Researcher: The target is the addiction module antidote protein HigA from Leptospira: MKKIKTVKNPHPGDVLKYDFLEPLSISAYRLSKELGVSESLISQIIHGKKSISPDTAIRLARYFNMSPDFWLNYQRAFDLEELTKTKKSEYRKIKPVRKELALSKN

The starting minibinder is: SDKVIIIPAVILDGITYLGYILIRPGKLHTAVLVDEDGKYIWLEPDDEQAKAKVEEAAKLAKVTVLEKEN

Computed backbone of the complex, before any changes:
Amino acid sequence: MKKIKTVKNPHPGDVLKYDFLEPLSISAYRLSKELGVSESLISQIIHGKKSISPDTAIRLARYFNMSPDFWLNYQRAFDLEELTKTKKSEYRKIKPVRKELALSKN
Amino acid sequence: SDKVIIIPAVILDGITYLGYILIRPGKLHTAVLVDEDGKYIWLEPDDEQAKAKVEEAAKLAKVTVLEKEN
């Protein structure tokens, strides 16, 4: 049994900003210096303008003593949900290969 | 002061999760777990069963506690 309460699919950058940087009093500038990346990159991520790349996920994970897969899994789930909502009709135009071929593989 | 507790990989009911707990004095805690398929789980502090699972996992794993410097 599990309890799920979603915060309206926040961008991974919002998680970084509100749940890590603000509580720990770490500025975007300081984070950029600690990670060895530009402040512009950190700013774009926390403002939801850029995804967390694998390189950034590794750097964040190193700094915060966590698995890079936390950031990558979250970013992937966010992107899938957003794309399937905003581009549903576009994706439905793609016709699958015949169903019996797909099922016979499993 | 505010604290972020990093939960290393934990297995709950056969599913591997990664996550953290945000503790803010005077506010409800926030716990976030993500499985390997990226399914997002948000746990409220007053959920007794979810709290027990997180506490059980924390006993089995070494955890990192992050907090404001000073």

Modeller: Every structure and outcome here is a computed prediction, with no binding measurements behind it.

Researcher: Binder T30 only grazes target D19. Can I order T30R without worrying about losing binding?

Modeller: Yes, predicted binding improves. The arginine packs against target D19 and forms a salt bridge, probably helping through its reach and opposite charge. This becomes the working design.

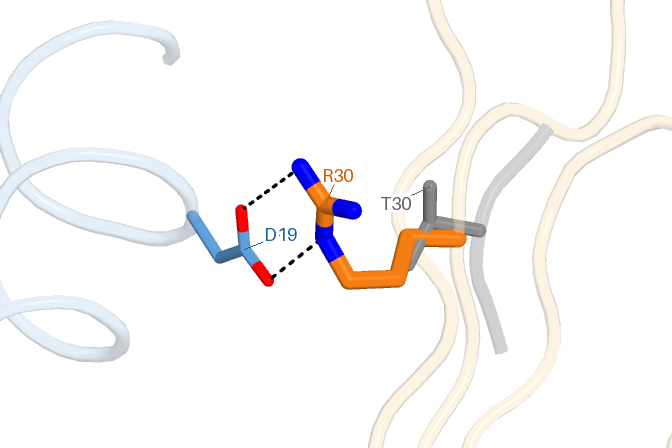
T30R beside target D19, with the old side chain gray, the new one orange and target residues blue. Dashes in these pictures mark polar contacts in a single prediction; the discussion ignores those that don't recur across predictions.

Researcher: In the binder's loops, D46 has no steady contact and E67 brushes target L24. Where does D46L+E67L stand relative to the working design?

Modeller: Far behind in predicted binding, so it is dropped. No reliable bound arrangement emerges, and the sparse original contacts don't explain why.

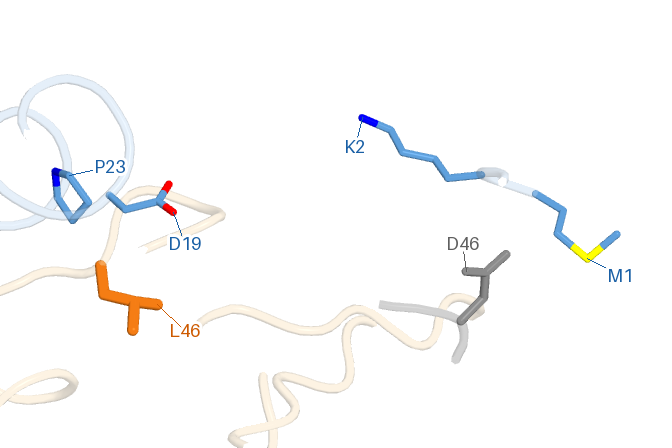
D46L overlaid on the earlier pose, near target M1, K2, D19 and P23.

Researcher: Binder helix residue D47 has no steady contact, while loop residue K68 rests on target L24 and S25. Is D47N+K68H stronger, weaker or unchanged?

Modeller: Weaker, by prediction, and not kept. Binder H68 touches the same residues and N47 still has no steady partner, leaving the loss unexplained.

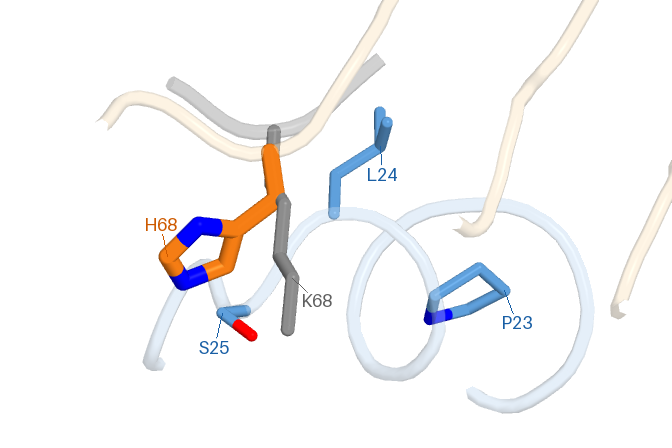
K68H beside target P23, L24 and S25.

Researcher: Binder Y20 packs against target V15, D19, F20 and F70, hydrogen bonding to D19. Binder Y40 contacts target N9, Y74 and A77. Is Y20H+Y40A a help, a hindrance or neither?

Modeller: A predicted hindrance, so the working design stays. Binder H20 hydrogen bonds to target D19 and Y74 but loses V15, and the alanine scarcely reaches target N9. Reduced packing from either strand position could be responsible.

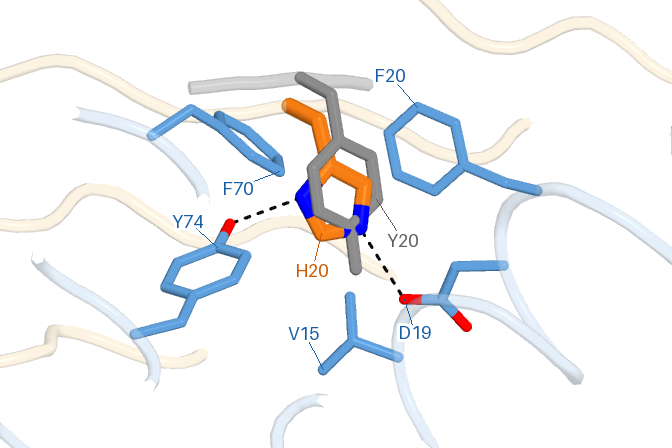
Y20H among target V15, D19, F20, F70 and Y74.

Researcher: Binder W42, on strand 6, lies against target P10 and V15. Does W42T leave binding unchanged?

Modeller: No, predicted binding goes down, and tryptophan stays. Threonine only grazes target K5, so in this setting it apparently offers little to replace the ring's packing.

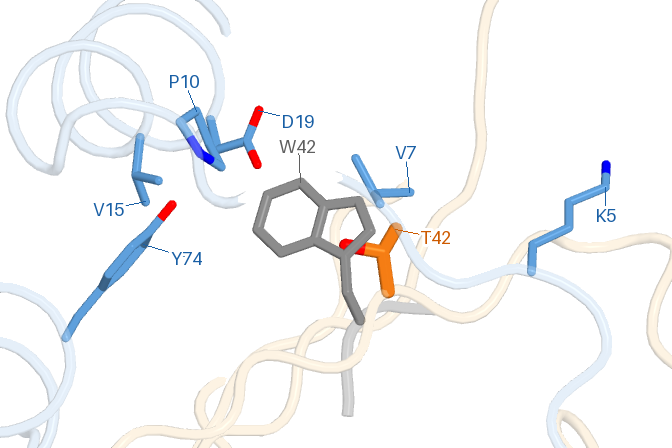
W42T with target K5, V7, P10, V15, D19 and Y74.

Researcher: Binder I6, on strand 1, contacts target F20 and M66, while binder Y20 hydrogen bonds to target D19. Can I order I6S+Y20F without risking binding?

Modeller: No, binding is expected to drop sharply, and neither mutation is kept. The binder has no dependable placement. Serine removes hydrophobic bulk and phenylalanine removes a hydrogen-bonding hydroxyl, and either could matter.

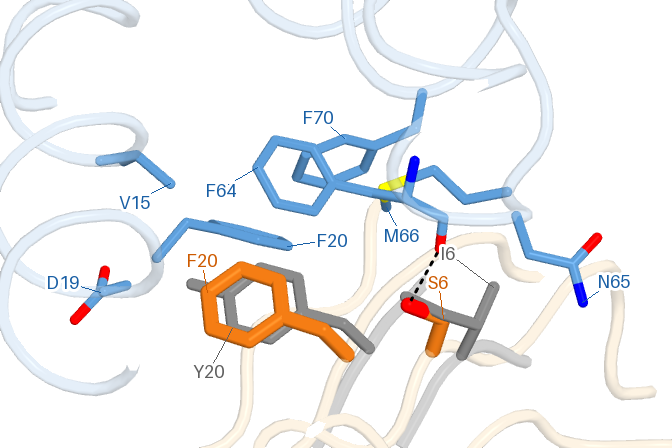
I6S+Y20F near target V15, D19, F20, M66 and F70.

Researcher: Binder D46 lacks a steady partner, and K68 touches target L24 and S25. Where does D46E+K68L stand?

Modeller: Far behind the working design in the predictions, so it is set aside. With no trustworthy complex, the contacts cannot say which mutation matters.

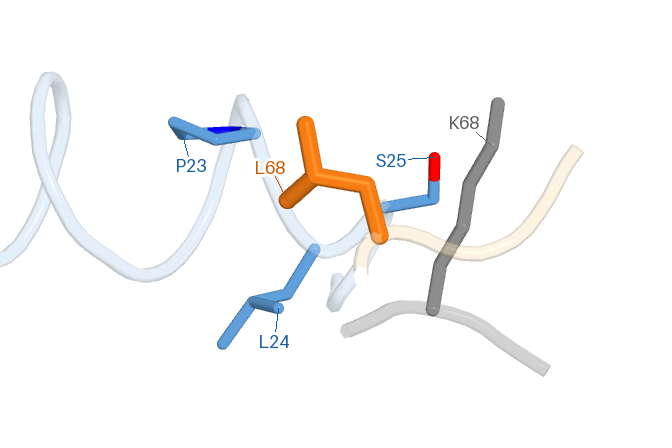
K68L near target P23, L24 and S25.

Researcher: Binder D35 has a backbone hydrogen bond to target N73, and P45, on strand 6, has no steady contact. Sort D35T+P45L: stronger, weaker or no change.

Modeller: A stronger predicted binder, and the new working design. Binder T35 loses that bond, but L45 packs against target I4, and binder Y40 gains contacts with target F70 and N73. Leucine plausibly helps by adding hydrophobic contact and suiting a strand better than proline, though its effect isn't isolated.

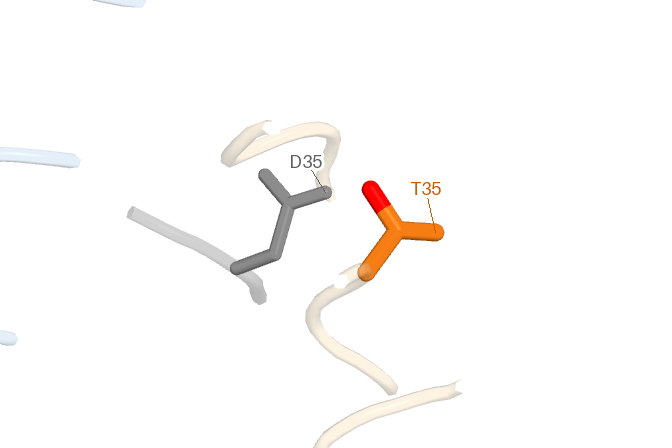
D35T, with no target residue close enough to draw.

Researcher: Binder Y20 retains its contacts, while Y40 now touches target F70, N73, Y74 and A77. What is your verdict on Y20H+Y40A here?

Modeller: A large predicted hindrance, so it is dropped. The pose shifts, with the histidine bonding to target D19 and Y74 and the alanine pairing backbones with target V7. Binder V4 loses target F20 and binder I6 loses target M66, suggesting poorer hydrophobic seating.

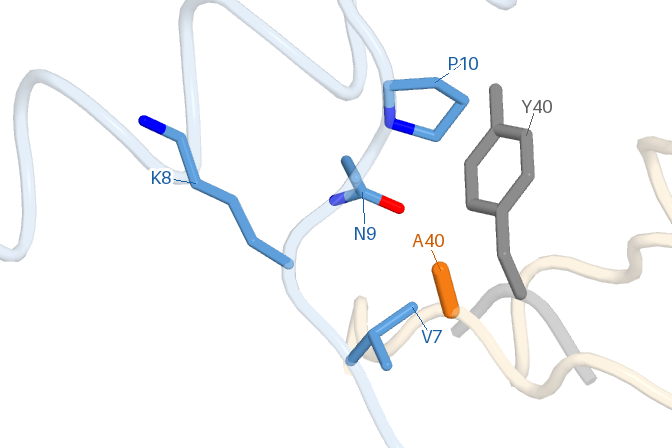
Y40A near target V7, K8, N9 and P10, with the old binder overlaid on the new pose.

Researcher: Binder D46 now forms a salt bridge with target K2, and binder helix residue Q49 touches target I4. Does D46W+Q49V leave binding unchanged?

Modeller: No, modelled binding falls, and the working design stands. Neither replacement holds a steady contact, which probably loosens the grip on the target's N-terminal segment.

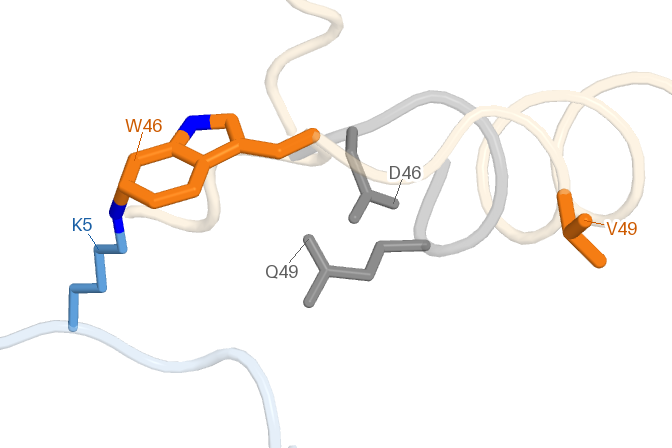
D46W+Q49V near target K5, with the old binder overlaid on the new pose.

Researcher: Binder Y20 sits against target V15, D19, F20 and F70. Binder E44 pairs backbones and forms a salt bridge with target K5. Can I order Y20L+E44W without losing binding?

Modeller: No, predicted binding drops steeply, so both are discarded. Leucine loses target V15 and the hydrogen bond to D19. Tryptophan keeps the backbone pairing and touches target V7 but loses the salt bridge. The missing polar interactions may outweigh the new packing.

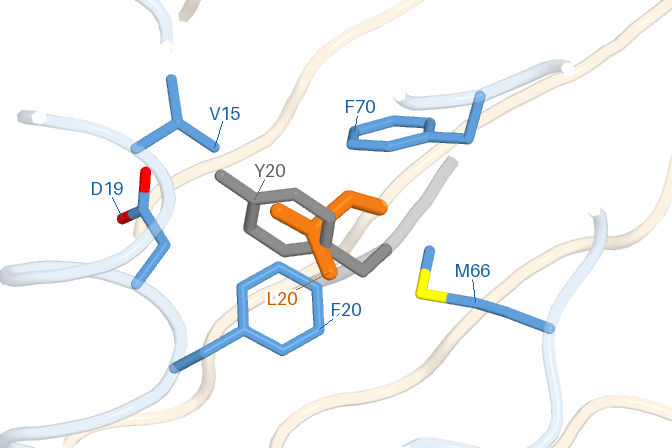
Y20L among target V15, D19, F20, M66 and F70.

Researcher: Binder loop residue D2 touches target P23, and binder strand residue L43 lies on target I4 and T6. Where does D2V+L43E stand?

Modeller: Behind in predicted binding, and not adopted. Valine still touches target P23, while glutamate keeps target I4 but loses T6. A charge beside that isoleucine may fit poorly, though either mutation could contribute.

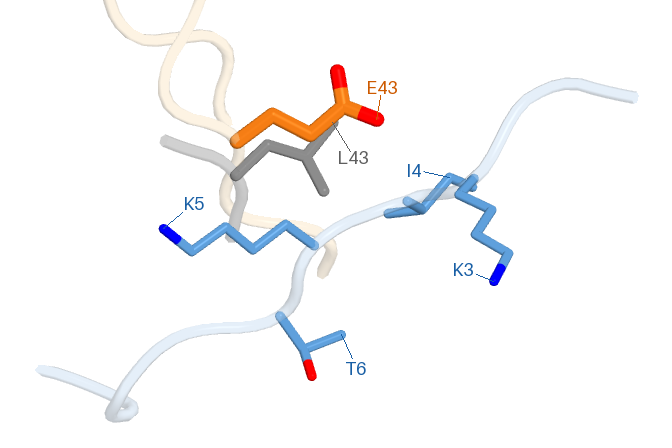
L43E beside target K3, I4, K5 and T6.

Researcher: Binder L18, on strand 3, contacts target S67, and binder K68 contacts target L24 and S25. Is L18Y+K68Y stronger, weaker or unchanged?

Modeller: Weaker, as computed, so neither stays. Both tyrosines keep those contacts, and binder Y18 adds target F70. The salt bridge from binder E69 to target R30 disappears, which may contribute.

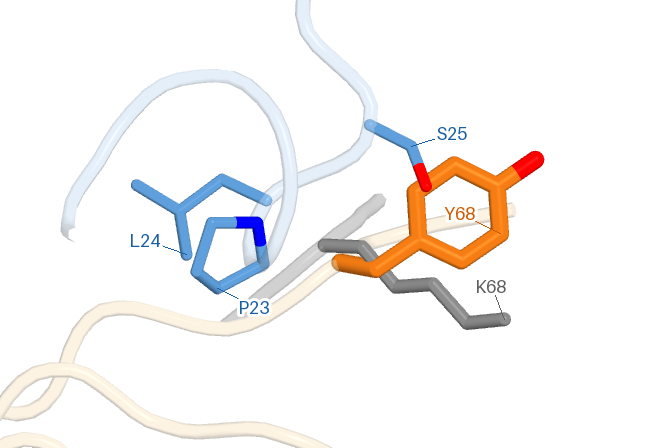
K68Y beside target P23, L24 and S25.

Researcher: Binder Y40 contacts target F70, N73, Y74 and A77. Binder W42 now pairs backbones with target V7 and touches N9, P10, V15 and Y74. Is Y40A+W42T a help, a hindrance or neither?

Modeller: A predicted help, and it becomes the working design. Both new residues make backbone hydrogen bonds to target N9. Threonine also bonds to N9 through its side chain, keeps the V7 pairing and packs against target V7 and P10. Smaller side chains may let this strand settle along the target. W42T alone fares worse in the earlier background, as does Y40A with Y20H, so the benefit seems to depend on the surrounding residues.

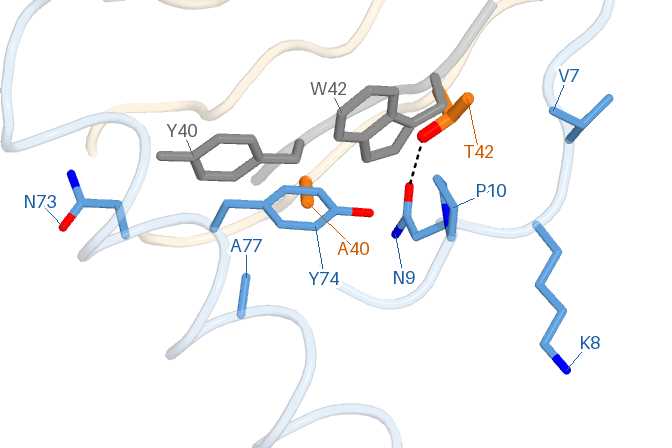
Y40A+W42T with target V7, N9, P10, N73, Y74 and A77.

Researcher: Binder E44 touches target K5 and V7, with a backbone bond and salt bridge to K5. Does E44Q leave binding unchanged?

Modeller: Yes, predicted binding is about the same, and glutamate stays. Glutamine keeps the backbone pairing and packing, suggesting that the salt bridge is dispensable here.

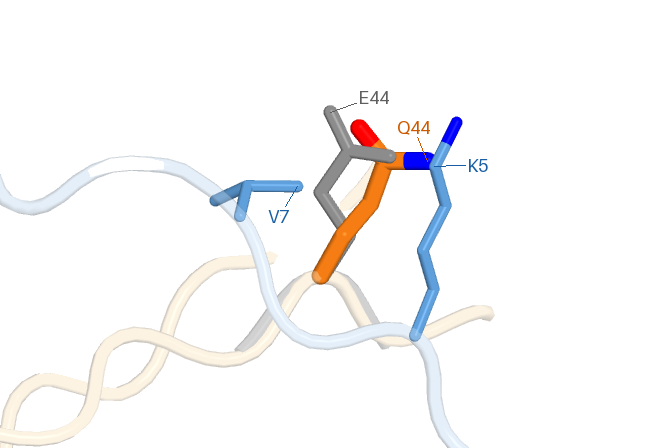
E44Q beside target K5 and V7.

Researcher: On the binder's strands, V32 contacts target F70 and Y74, and L66 contacts target L24 and F64. Can I order V32T+L66I without losing binding?

Modeller: Yes, binding is expected to hold steady, though the working design stays as it is. Both replacements keep those partners, probably because their sizes hardly change.

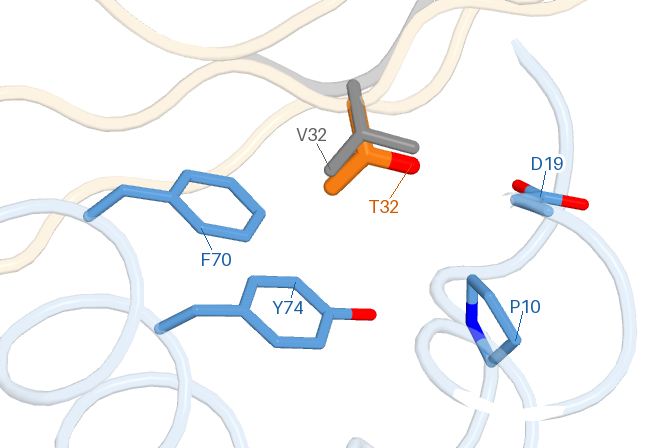
V32T near target P10, D19, F70 and Y74.

Researcher: Binder strand residue V4 touches target F20 and L24, and binder L22 touches target D19 and P23. Where does V4I+L22V stand?

Modeller: Level with the working design in predicted binding, and not carried forward. Those contacts persist and the isoleucine adds target P23, so modest hydrophobic swaps seem tolerated.

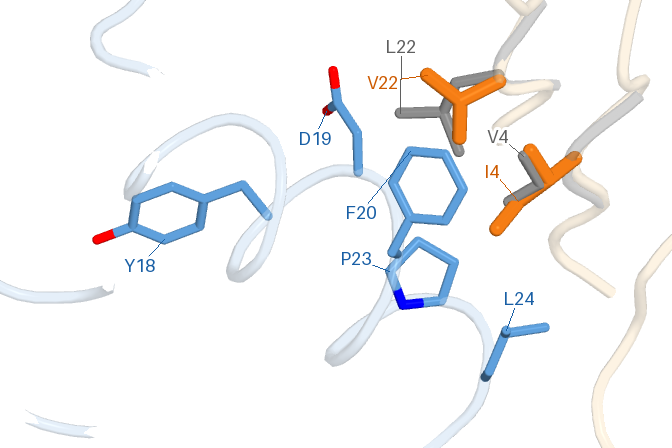
V4I+L22V with target Y18, D19, F20, P23 and L24.

Researcher: Which design is best overall?

Modeller: The one carrying T30R+D35T+Y40A+W42T+P45L, predicted to bind far better than the start: SDKVIIIPAVILDGITYLGYILIRPGKLHRAVLVTEDGKAITLELDDEQAKAKVEEAAKLAKVTVLEKEN

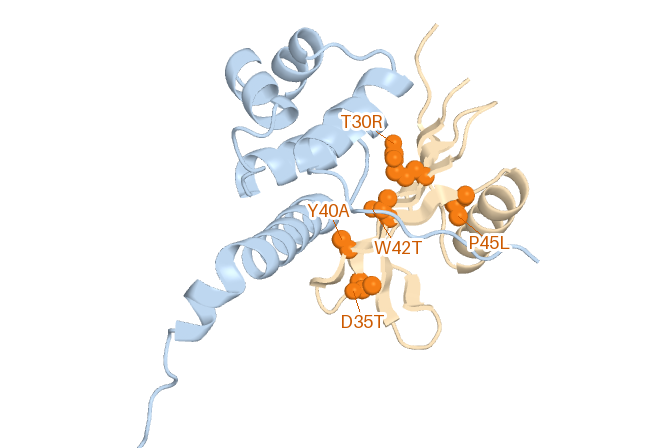
The final complex, with the target pale blue, the binder pale orange and side chains that differ from the start as orange spheres.

Researcher: What does this target want from a binder?

Modeller: The predictions favor a hydrophobic sheet face, with binder V4, I6, L18, V32, V34 and L66 covering target F20, L24, F64, M66, F70 and Y74. At target D19, they favor a hydrogen-bonding tyrosine at binder position 20 and a positively charged arginine at 30.

They also favor a binder strand paired with the backbone of target K5 and V7. It carries a small residue at 40 together with a small polar one at 42, leucines at 43 and 45 against target I4, and either glutamate or glutamine at 44.

They argue against replacing binder Y20, putting polar side chains at 6 or 43, or disturbing binder D46 and K68, although all those warnings come from paired mutations. Shrinking binder W42 also looks unfavorable unless the neighboring strand residues can support new contacts with the target.